# Changing a minibinder against an HPt domain-containing protein

The target is an HPt domain-containing protein, possibly just one domain of it. Every structure here is predicted, and every verdict on binding is computed from those models rather than measured.

Target sequence: MQHRPTPSEPLWAAACGEHLDPEVIASLVDLGGEDEPDLIVELIDLFFEDADVRILDLENAFKAHDWDQVVRVAHTLKGASGTIGAIRLSEACKAVEMEARDGGLTSESLDRAIESHLSAQFSLVCLRAQLTGLDGGHQQRTA

Starting design: MKSLKEEVIEALEEFLKIVEETGYEELEDEVKEAIEEVKKADSDENILKLVRRKFKPFMKLIKENPENVIILAQAYIQLQKRIHKIFRR

Co-folded model of the target and the binder:
Amino acid sequence: MQHRPTPSEPLWAAACGEHLDPEVIASLVDLGGEDEPDLIVELIDLFFEDADVRILDLENAFKAHDWDQVVRVAHTLKGASGTIGAIRLSEACKAVEMEARDGGLTSESLDRAIESHLSAQFSLVCLRAQLTGLDGGHQQRTA
Amino acid sequence: MKSLKEEVIEALEEFLKIVEETGYEELEDEVKEAIEEVKKADSDENILKLVRRKFKPFMKLIKENPENVIILAQAYIQLQKRIHKIFRR
Repeated sequence: MQHRPTPSEPLWAAACGEHLDPEVIASLVDLGGEDEPDLIVELIDLFFEDADVRILDLENAFKAHDWDQVVRVAHTLKGASGTIGAIRLSEACKAVEMEARDGGLTSESLDRAIESHLSAQFSLVCLRAQLTGLDGGHQQRTA
Repeated sequence: MKSLKEEVIEALEEFLKIVEETGYEELEDEVKEAIEEVKKADSDENILKLVRRKFKPFMKLIKENPENVIILAQAYIQLQKRIHKIFRR
């Protein structure tokens, strides 16, 4: 087993699990740097606001059999989830987009996207708690 | 057999039980209010609209409770799973 230092060495990396790409998260942490240390938290919160609305839009478009709308919403959510590192959600949205382009989305694929969103939401909540020093890091409390 | 109203109330009551065990009174009050609004609703469509609107306050409060965030987020995920299945039936 070969071990290299990675940006994910910090304690928050454990919160990523299989739903978040720790290298994407590390890049977002690095983007804020010392100047904007809370930037990643702001990006997480913004993603949640947009993702919740887009999941609702997917459900409504599915019920209306509006496949063009499904394609547009799924495409946007795929990109946004990829940007925040929610890789399982991004993959599920890609599948939803492809099925809708082929003339129909199954309820199973829509449910997978919803469940992936909920799992990403849980992982991001845990990550947010680690980044703000609320829960998972017992080494040191930040003040 | 069970009505949509009954299923939604049961889901919210299960979530409320966990919230009550944490002692998080602000979230308790929000969930109790949601249950009462569902009881008063006069159509399944109005129930679904009401529950969708209530998701934002629940998650917002959960994120702001450091002592219970893991337990509450897990319970909230289960609530959302049940609600989405009810929406799809």

The design, an 89-residue minibinder, lays its third and fourth helices against a helical face of the target. From helix 3, Arg52 rests on target Leu56, Met59 on target Gln121 and Val125, and Lys63 pairs with target Asp45. Helix 4 runs over target Phe122, Leu118 and Ile114 and ends beside the target's acidic Glu59 and Asp111. Each round changes the parent, meaning the best design so far.

Round 1. The changes are Arg52Leu, Pro66Tyr and Arg88Tyr. Arg52 rests on target Leu56, loop residue Pro66 grazes target Asp135, and Arg88 forms salt bridges with target Glu59 and Asp111. The predicted effect on binding is unfavorable. The variant has no reliable pose; losing the salt bridges may matter, but the changes cannot be separated.

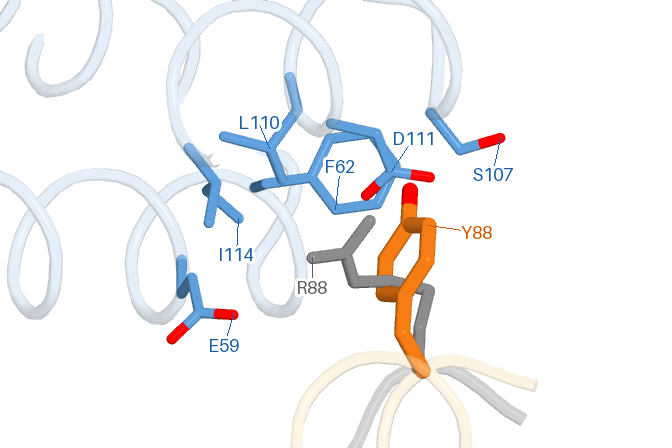
Arg88Tyr laid onto the parent's pose near target Glu59, Phe62 and Asp111, with the old side chain gray, the new one orange and target residues blue. These views use one predicted model apiece and draw its polar contacts as dashes; only those that persist from model to model count as bonds in the text.

Round 2. Tyr76Ser, His84Val and Phe87Gln all alter helix 4. Tyr76 brushes target Gln121, His84 hydrogen-bonds to target Glu59, and Phe87 makes a backbone hydrogen bond with target Lys63. With these changes, affinity is expected to decrease. The model cannot place the variant with confidence, so the cause stays open.

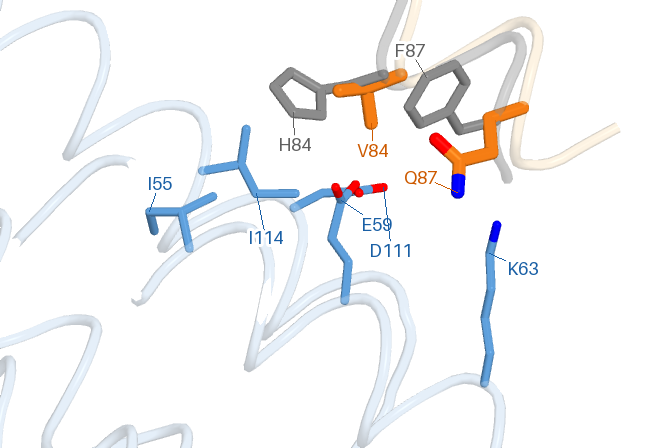
His84Val and Phe87Gln laid onto the parent's pose near target Glu59, Lys63 and Ile114.

Round 3. Gln80Ser accompanies Arg88Tyr. Gln80 lies against target Leu118 and hydrogen-bonds to target Gln121, while Arg88 holds its salt bridges. The computed result is a loss relative to the parent. No dependable pose emerges. Serine may be too short to replace glutamine, and tyrosine offers the target's acids no countercharge.

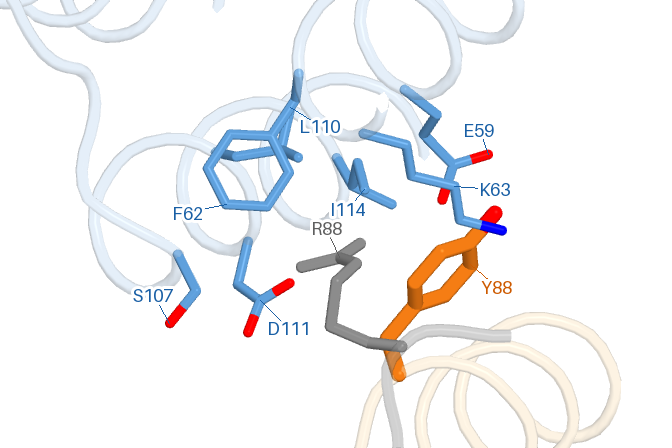
Arg88Tyr laid onto the parent's pose near target Glu59, Leu110 and Asp111.

Round 4. Tyr76Ser alone removes a ring that only skims target Gln121. Modelled binding gets worse, and the pose becomes uncertain. So light a contact does not explain the loss; perhaps the ring supports the binder's own helices.

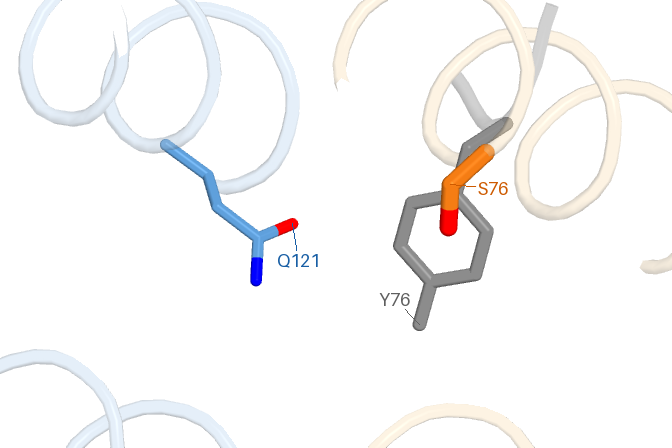
Tyr76Ser beside target Gln121.

Round 5. Lys81Arg changes a helix 4 residue that leans on target Leu118. Predicted binding improves. Arg81 keeps that contact and adds packing and a salt bridge with target Glu115, probably because its longer side chain brings the positive charge within reach. This variant becomes the parent.

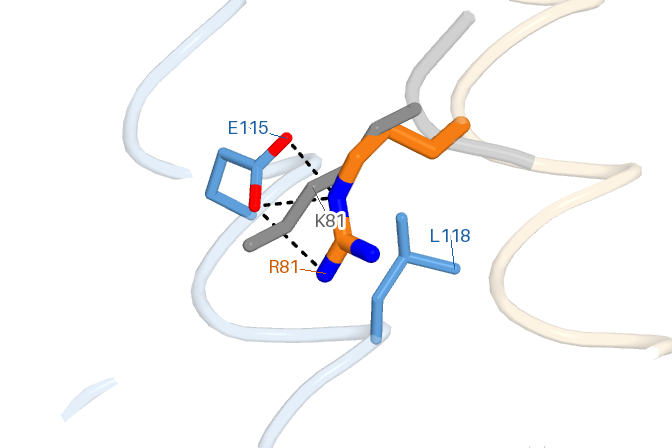
Lys81Arg with target Glu115 and Leu118.

Round 6. Arg81Leu and Arg88Glu replace the arginine paired with target Glu115 and the one paired with target Glu59 and Asp111. The computed call is strongly unfavorable, with no trustworthy pose. Leucine cannot form a salt bridge, and glutamate would face like charges, so either could contribute.

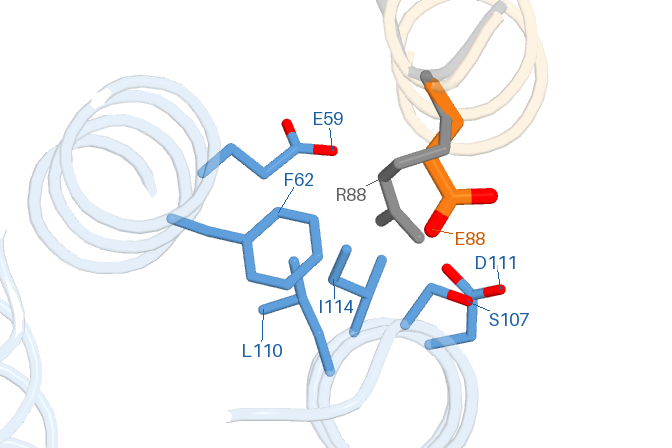
Arg88Glu laid onto the parent's pose near target Glu59, Phe62 and Asp111.

Round 7. Gln74Glu and His84Tyr come together on helix 4. Gln74 touches target Phe122, while His84 meets target Ile114 and hydrogen-bonds to target Glu59. Affinity is expected to increase greatly. Glu74 still touches the same ring, and Tyr84 stays on target Ile114 while giving up the hydrogen bond. Tyrosine may better suit this partly hydrophobic spot, although neither change is tested alone. Both are carried forward.

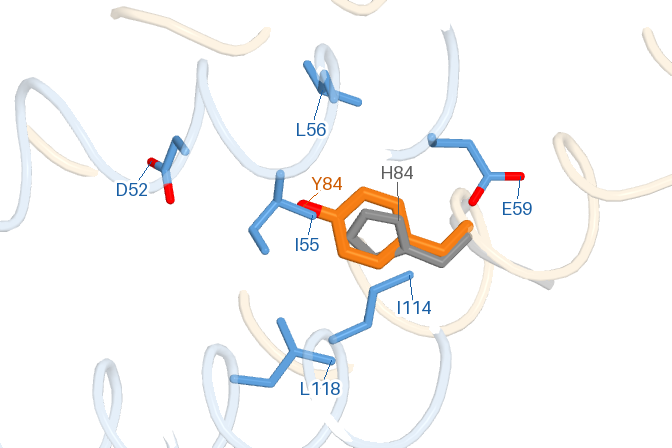
His84Tyr among target Ile55, Leu56, Glu59 and Ile114.

Round 8. Ile77Trp enlarges a helix 4 side chain seated against target Leu118 and Gln121. The predicted result is a large loss relative to the parent. Trp77 contacts target Leu118 and Phe122, while binder Ile70 loses target Phe122 and binder Arg88 loses its salt bridge to target Glu59. The bulky ring seems to shift the helix, at a cost that new hydrogen bonds elsewhere do not repay.

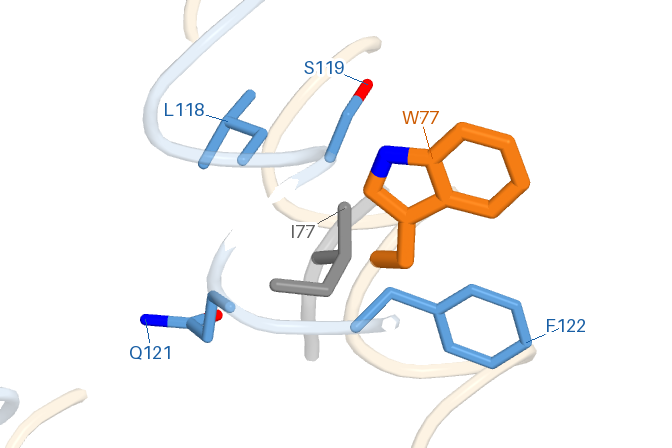
Ile77Trp with target Leu118, Gln121 and Phe122.

Round 9. Arg81Ile replaces the side chain that lies over target Leu118 and pairs with target Glu115. Modelled binding gets much worse, and no reliable pose remains. Since lysine is workable here and arginine better, the position appears to favor a long, positive side chain over a purely hydrophobic one.

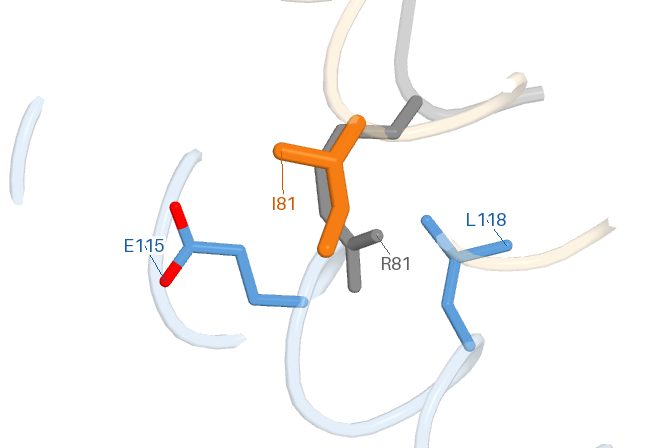
Arg81Ile with target Glu115 and Leu118.

Round 10. The changes are Glu67Lys, Glu74Pro and Arg88Thr. Loop residue Glu67 has no lasting target contact, Glu74 touches target Phe122, and Arg88 bridges target Glu59 and Asp111. Predicted binding worsens sharply, leaving the placement uncertain. Proline may disrupt helix 4, and threonine cannot replace arginine's charge.

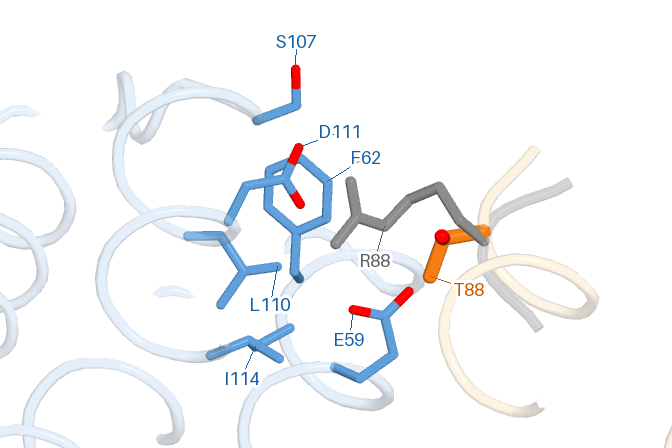
Arg88Thr laid onto the parent's pose near target Glu59, Phe62 and Asp111.

Round 11. Leu48Ser is paired with Ile70Phe. Leu48, in helix 3, makes no consistent target contact, while Ile70, in helix 4, meets target Phe122 and Cys126. The computed call is unfavorable. Phe70 lies on target Cys126 and Ala129, and binder Arg88 loses its packing against target Glu59. These contacts do not reveal which change is responsible.

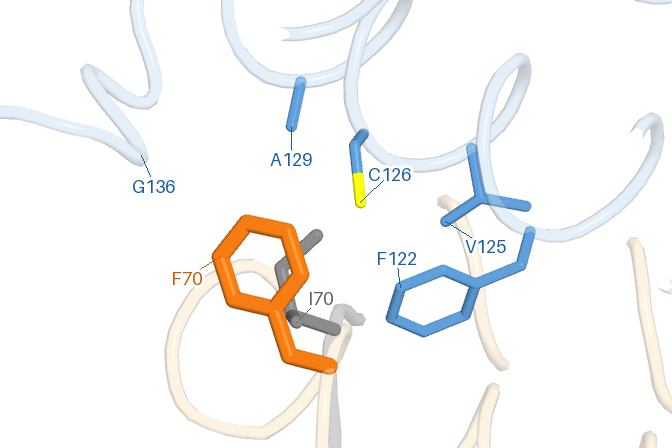
Ile70Phe near target Phe122, Cys126 and Ala129.

Round 12. Glu25Lys, in helix 2, accompanies Leu48Ser; neither original residue steadily touches the target. Affinity is expected to fall steeply. Neither replacement engages the target, and the modest shifts elsewhere do not explain the drop. Leu48Ser is shared with the previous round, suggesting that the leucine may support the binder's fold.

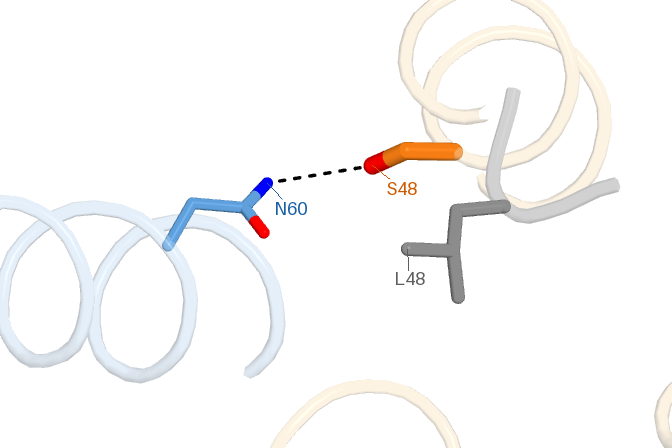
Leu48Ser beside target Asn60.

Round 13. Phe87Asp changes a residue near the end of helix 4 that makes a backbone hydrogen bond with target Lys63. The modelled result is a large loss against the parent. Asp87 gains a salt bridge to that lysine but sits close to target Glu59, which trades binder Arg88 for binder Arg52 as its partner. Repulsion between the acids probably outweighs the new pairing.

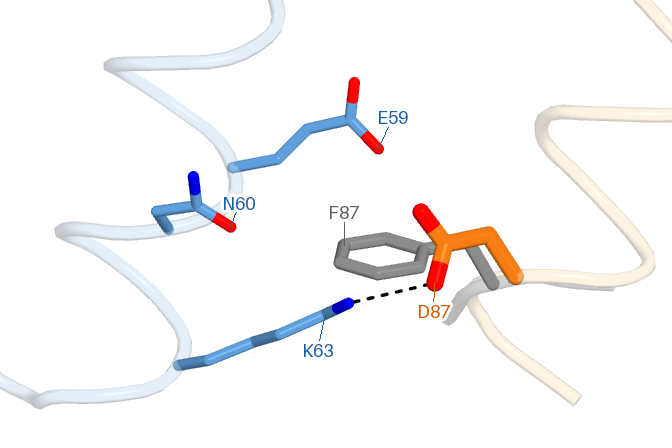
Phe87Asp with target Glu59, Asn60 and Lys63.

Round 14. The changes are Glu26Lys, Lys63Leu and Ile70Phe. Glu26, in helix 2, has no regular target contact; binder Lys63 pairs with target Asp45 but lies near the target's positive Arg128; Ile70 meets target Phe122 and Cys126. Predicted binding gets better. Leu63 rests on target Phe48 and Arg128 without the charge conflict, and Phe70 spreads across target Val125, Cys126, Ala129 and Gln139. Relieved repulsion and broader packing are both plausible causes, though neither is isolated. All three changes enter the parent.

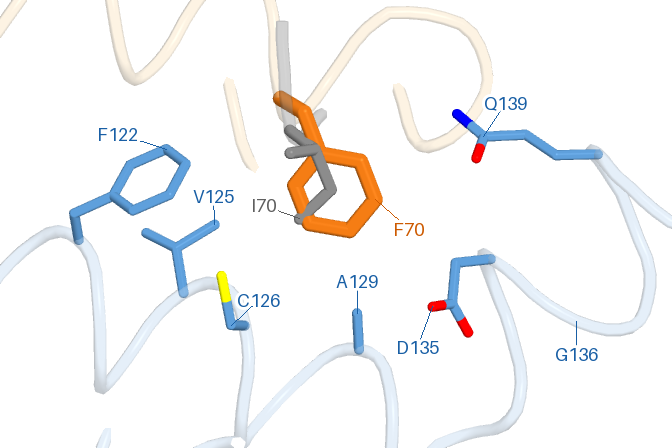
Ile70Phe with target Val125, Cys126, Ala129 and Gln139.

Round 15. Met59Phe, Leu63Gln and Phe70Leu are combined. Met59 touches target Phe48, Gln121 and Val125, and the other residues sit as just described. Computed binding worsens greatly. Phe59 keeps methionine's partners, but Gln63 loses target Arg128, and Leu70 loses target Ala129 and Gln139. Thinner hydrophobic coverage may be the cause, though crowding by Phe59 cannot be excluded.

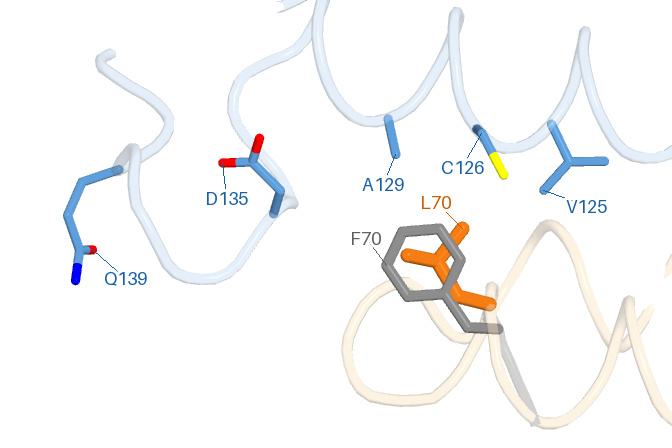
Phe70Leu near target Val125, Cys126 and Ala129.

Round 16. Ile18Val accompanies Lys56Arg. Ile18, in helix 1, has no stable target contact, while Lys56, in helix 3, pairs with target Asp50 and touches target Val53. The predicted call is neutral, and the parent stays. Arg56 keeps the salt bridge without the valine contact, suggesting that either positive residue serves.

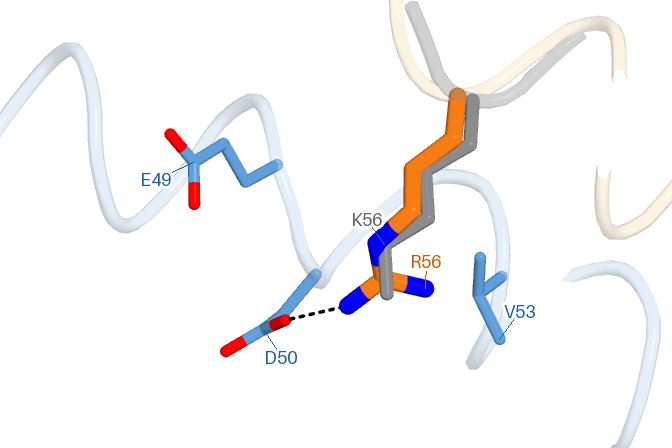
Lys56Arg with target Glu49, Asp50 and Val53.

Round 17. Arg52Lys comes with Ile86Thr. Arg52 now rests on target Val53 and pairs with target Asp57; Ile86, in helix 4, makes no lasting target contact. Affinity is expected to stay about the same, and neither change is kept. Lys52 shifts its packing to target Leu56 but preserves the salt bridge, which may be why little changes.

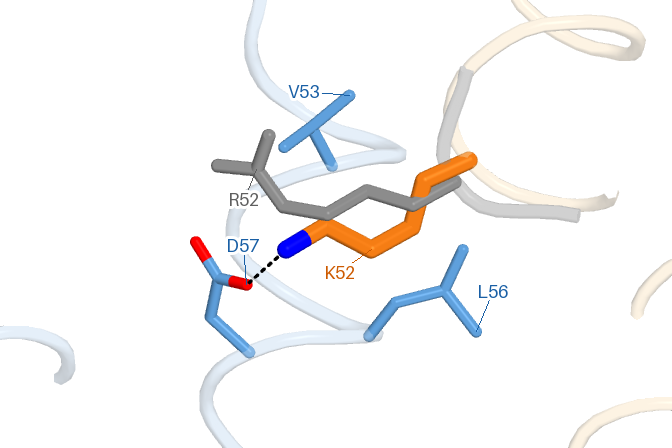
Arg52Lys with target Val53, Leu56 and Asp57.

Round 18. Arg52Lys alone replaces the same partner of target Val53 and Asp57. The computed result is rough parity with the parent, which is retained. Lys52 again meets target Leu56 and Asp57, supporting the inference that lysine can stand in for arginine here.

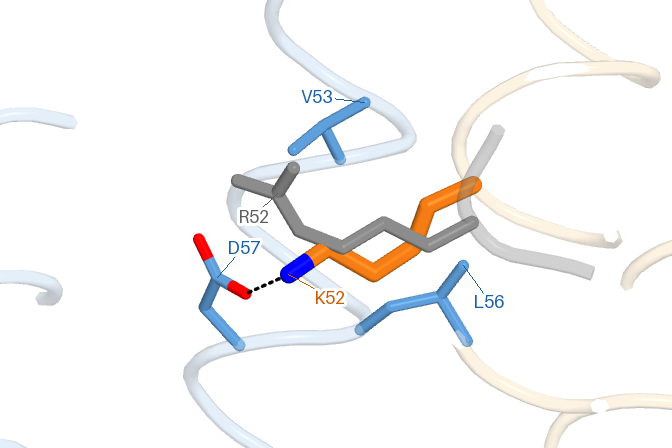
Arg52Lys beside target Val53, Leu56 and Asp57.

Round 19. The changes are Glu20Lys, Leu48Ser and Met59Ser. Glu20, in helix 1, has no consistent target contact, Leu48 now touches target Asn60, and Met59 spans target Phe48, Gln121 and Val125. Modelled binding gets worse. Ser48 hydrogen-bonds to target Asn60, but Ser59 reaches only target Phe48. Lost hydrophobic bulk at either position could account for the decline.

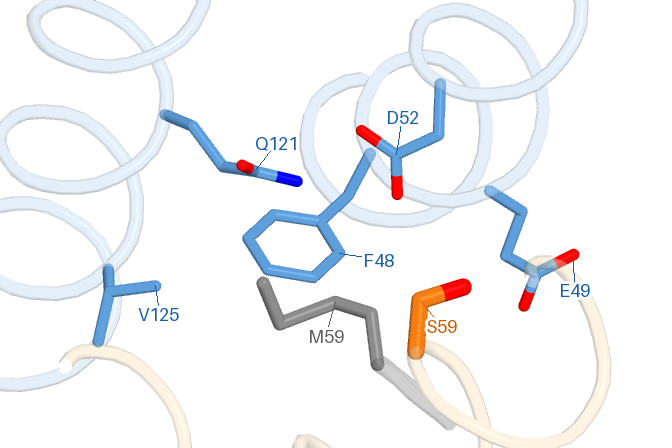
Met59Ser near target Phe48, Gln121 and Val125.

The best design overall comes from round 14 and is predicted to bind far better than the start, with a confidently modelled interface. It carries Glu26Lys, Lys63Leu, Ile70Phe, Gln74Glu, Lys81Arg and His84Tyr.

Final design: MKSLKEEVIEALEEFLKIVEETGYEKLEDEVKEAIEEVKKADSDENILKLVRRKFKPFMKLILENPENVFILAEAYIQLQRRIYKIFRR

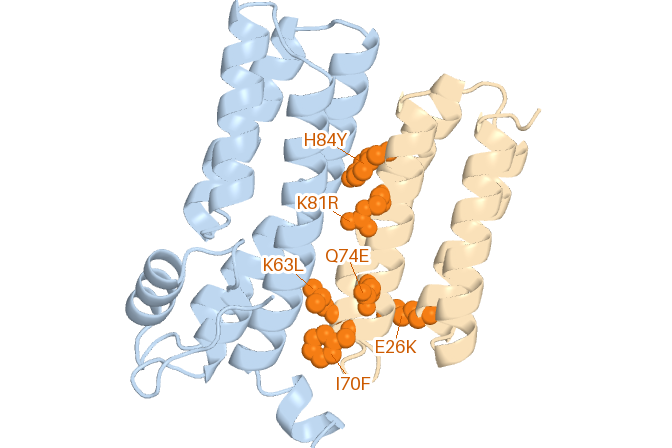
The whole final complex, with the target pale blue, the binder pale orange and side chains that differ from the start as orange spheres.

Against this target, the predictions favor hydrophobic packing along helices 3 and 4. Binder Met59 and Leu63 cover target Phe48, Phe70 lies across target Val125 and Ala129, Ile77 fits against target Leu118 and Phe122, and Tyr84 meets target Ile55, Leu56 and Ile114. Of these, Leu63, Phe70 and Tyr84 are supported only in combination with other changes. Alongside, binder Tyr76 and Gln80 hydrogen-bond to target Asp52 and Gln121, respectively.

The predictions also favor long, positive side chains facing the target's acids. The clearest case is binder Arg81 with target Glu115. Binder Arg88 pairs with target Glu59 and Asp111, and every variant replacing it fares worse, though it is never changed alone. Either lysine or arginine appears to serve at binder positions 52 and 56, opposite target Asp57 and Asp50.

In the binder, the models argue against serine at 76, tryptophan at 77, isoleucine at 81 and aspartate at 87. With less certainty, they also discourage serine at 48 or 59 and proline within helix 4.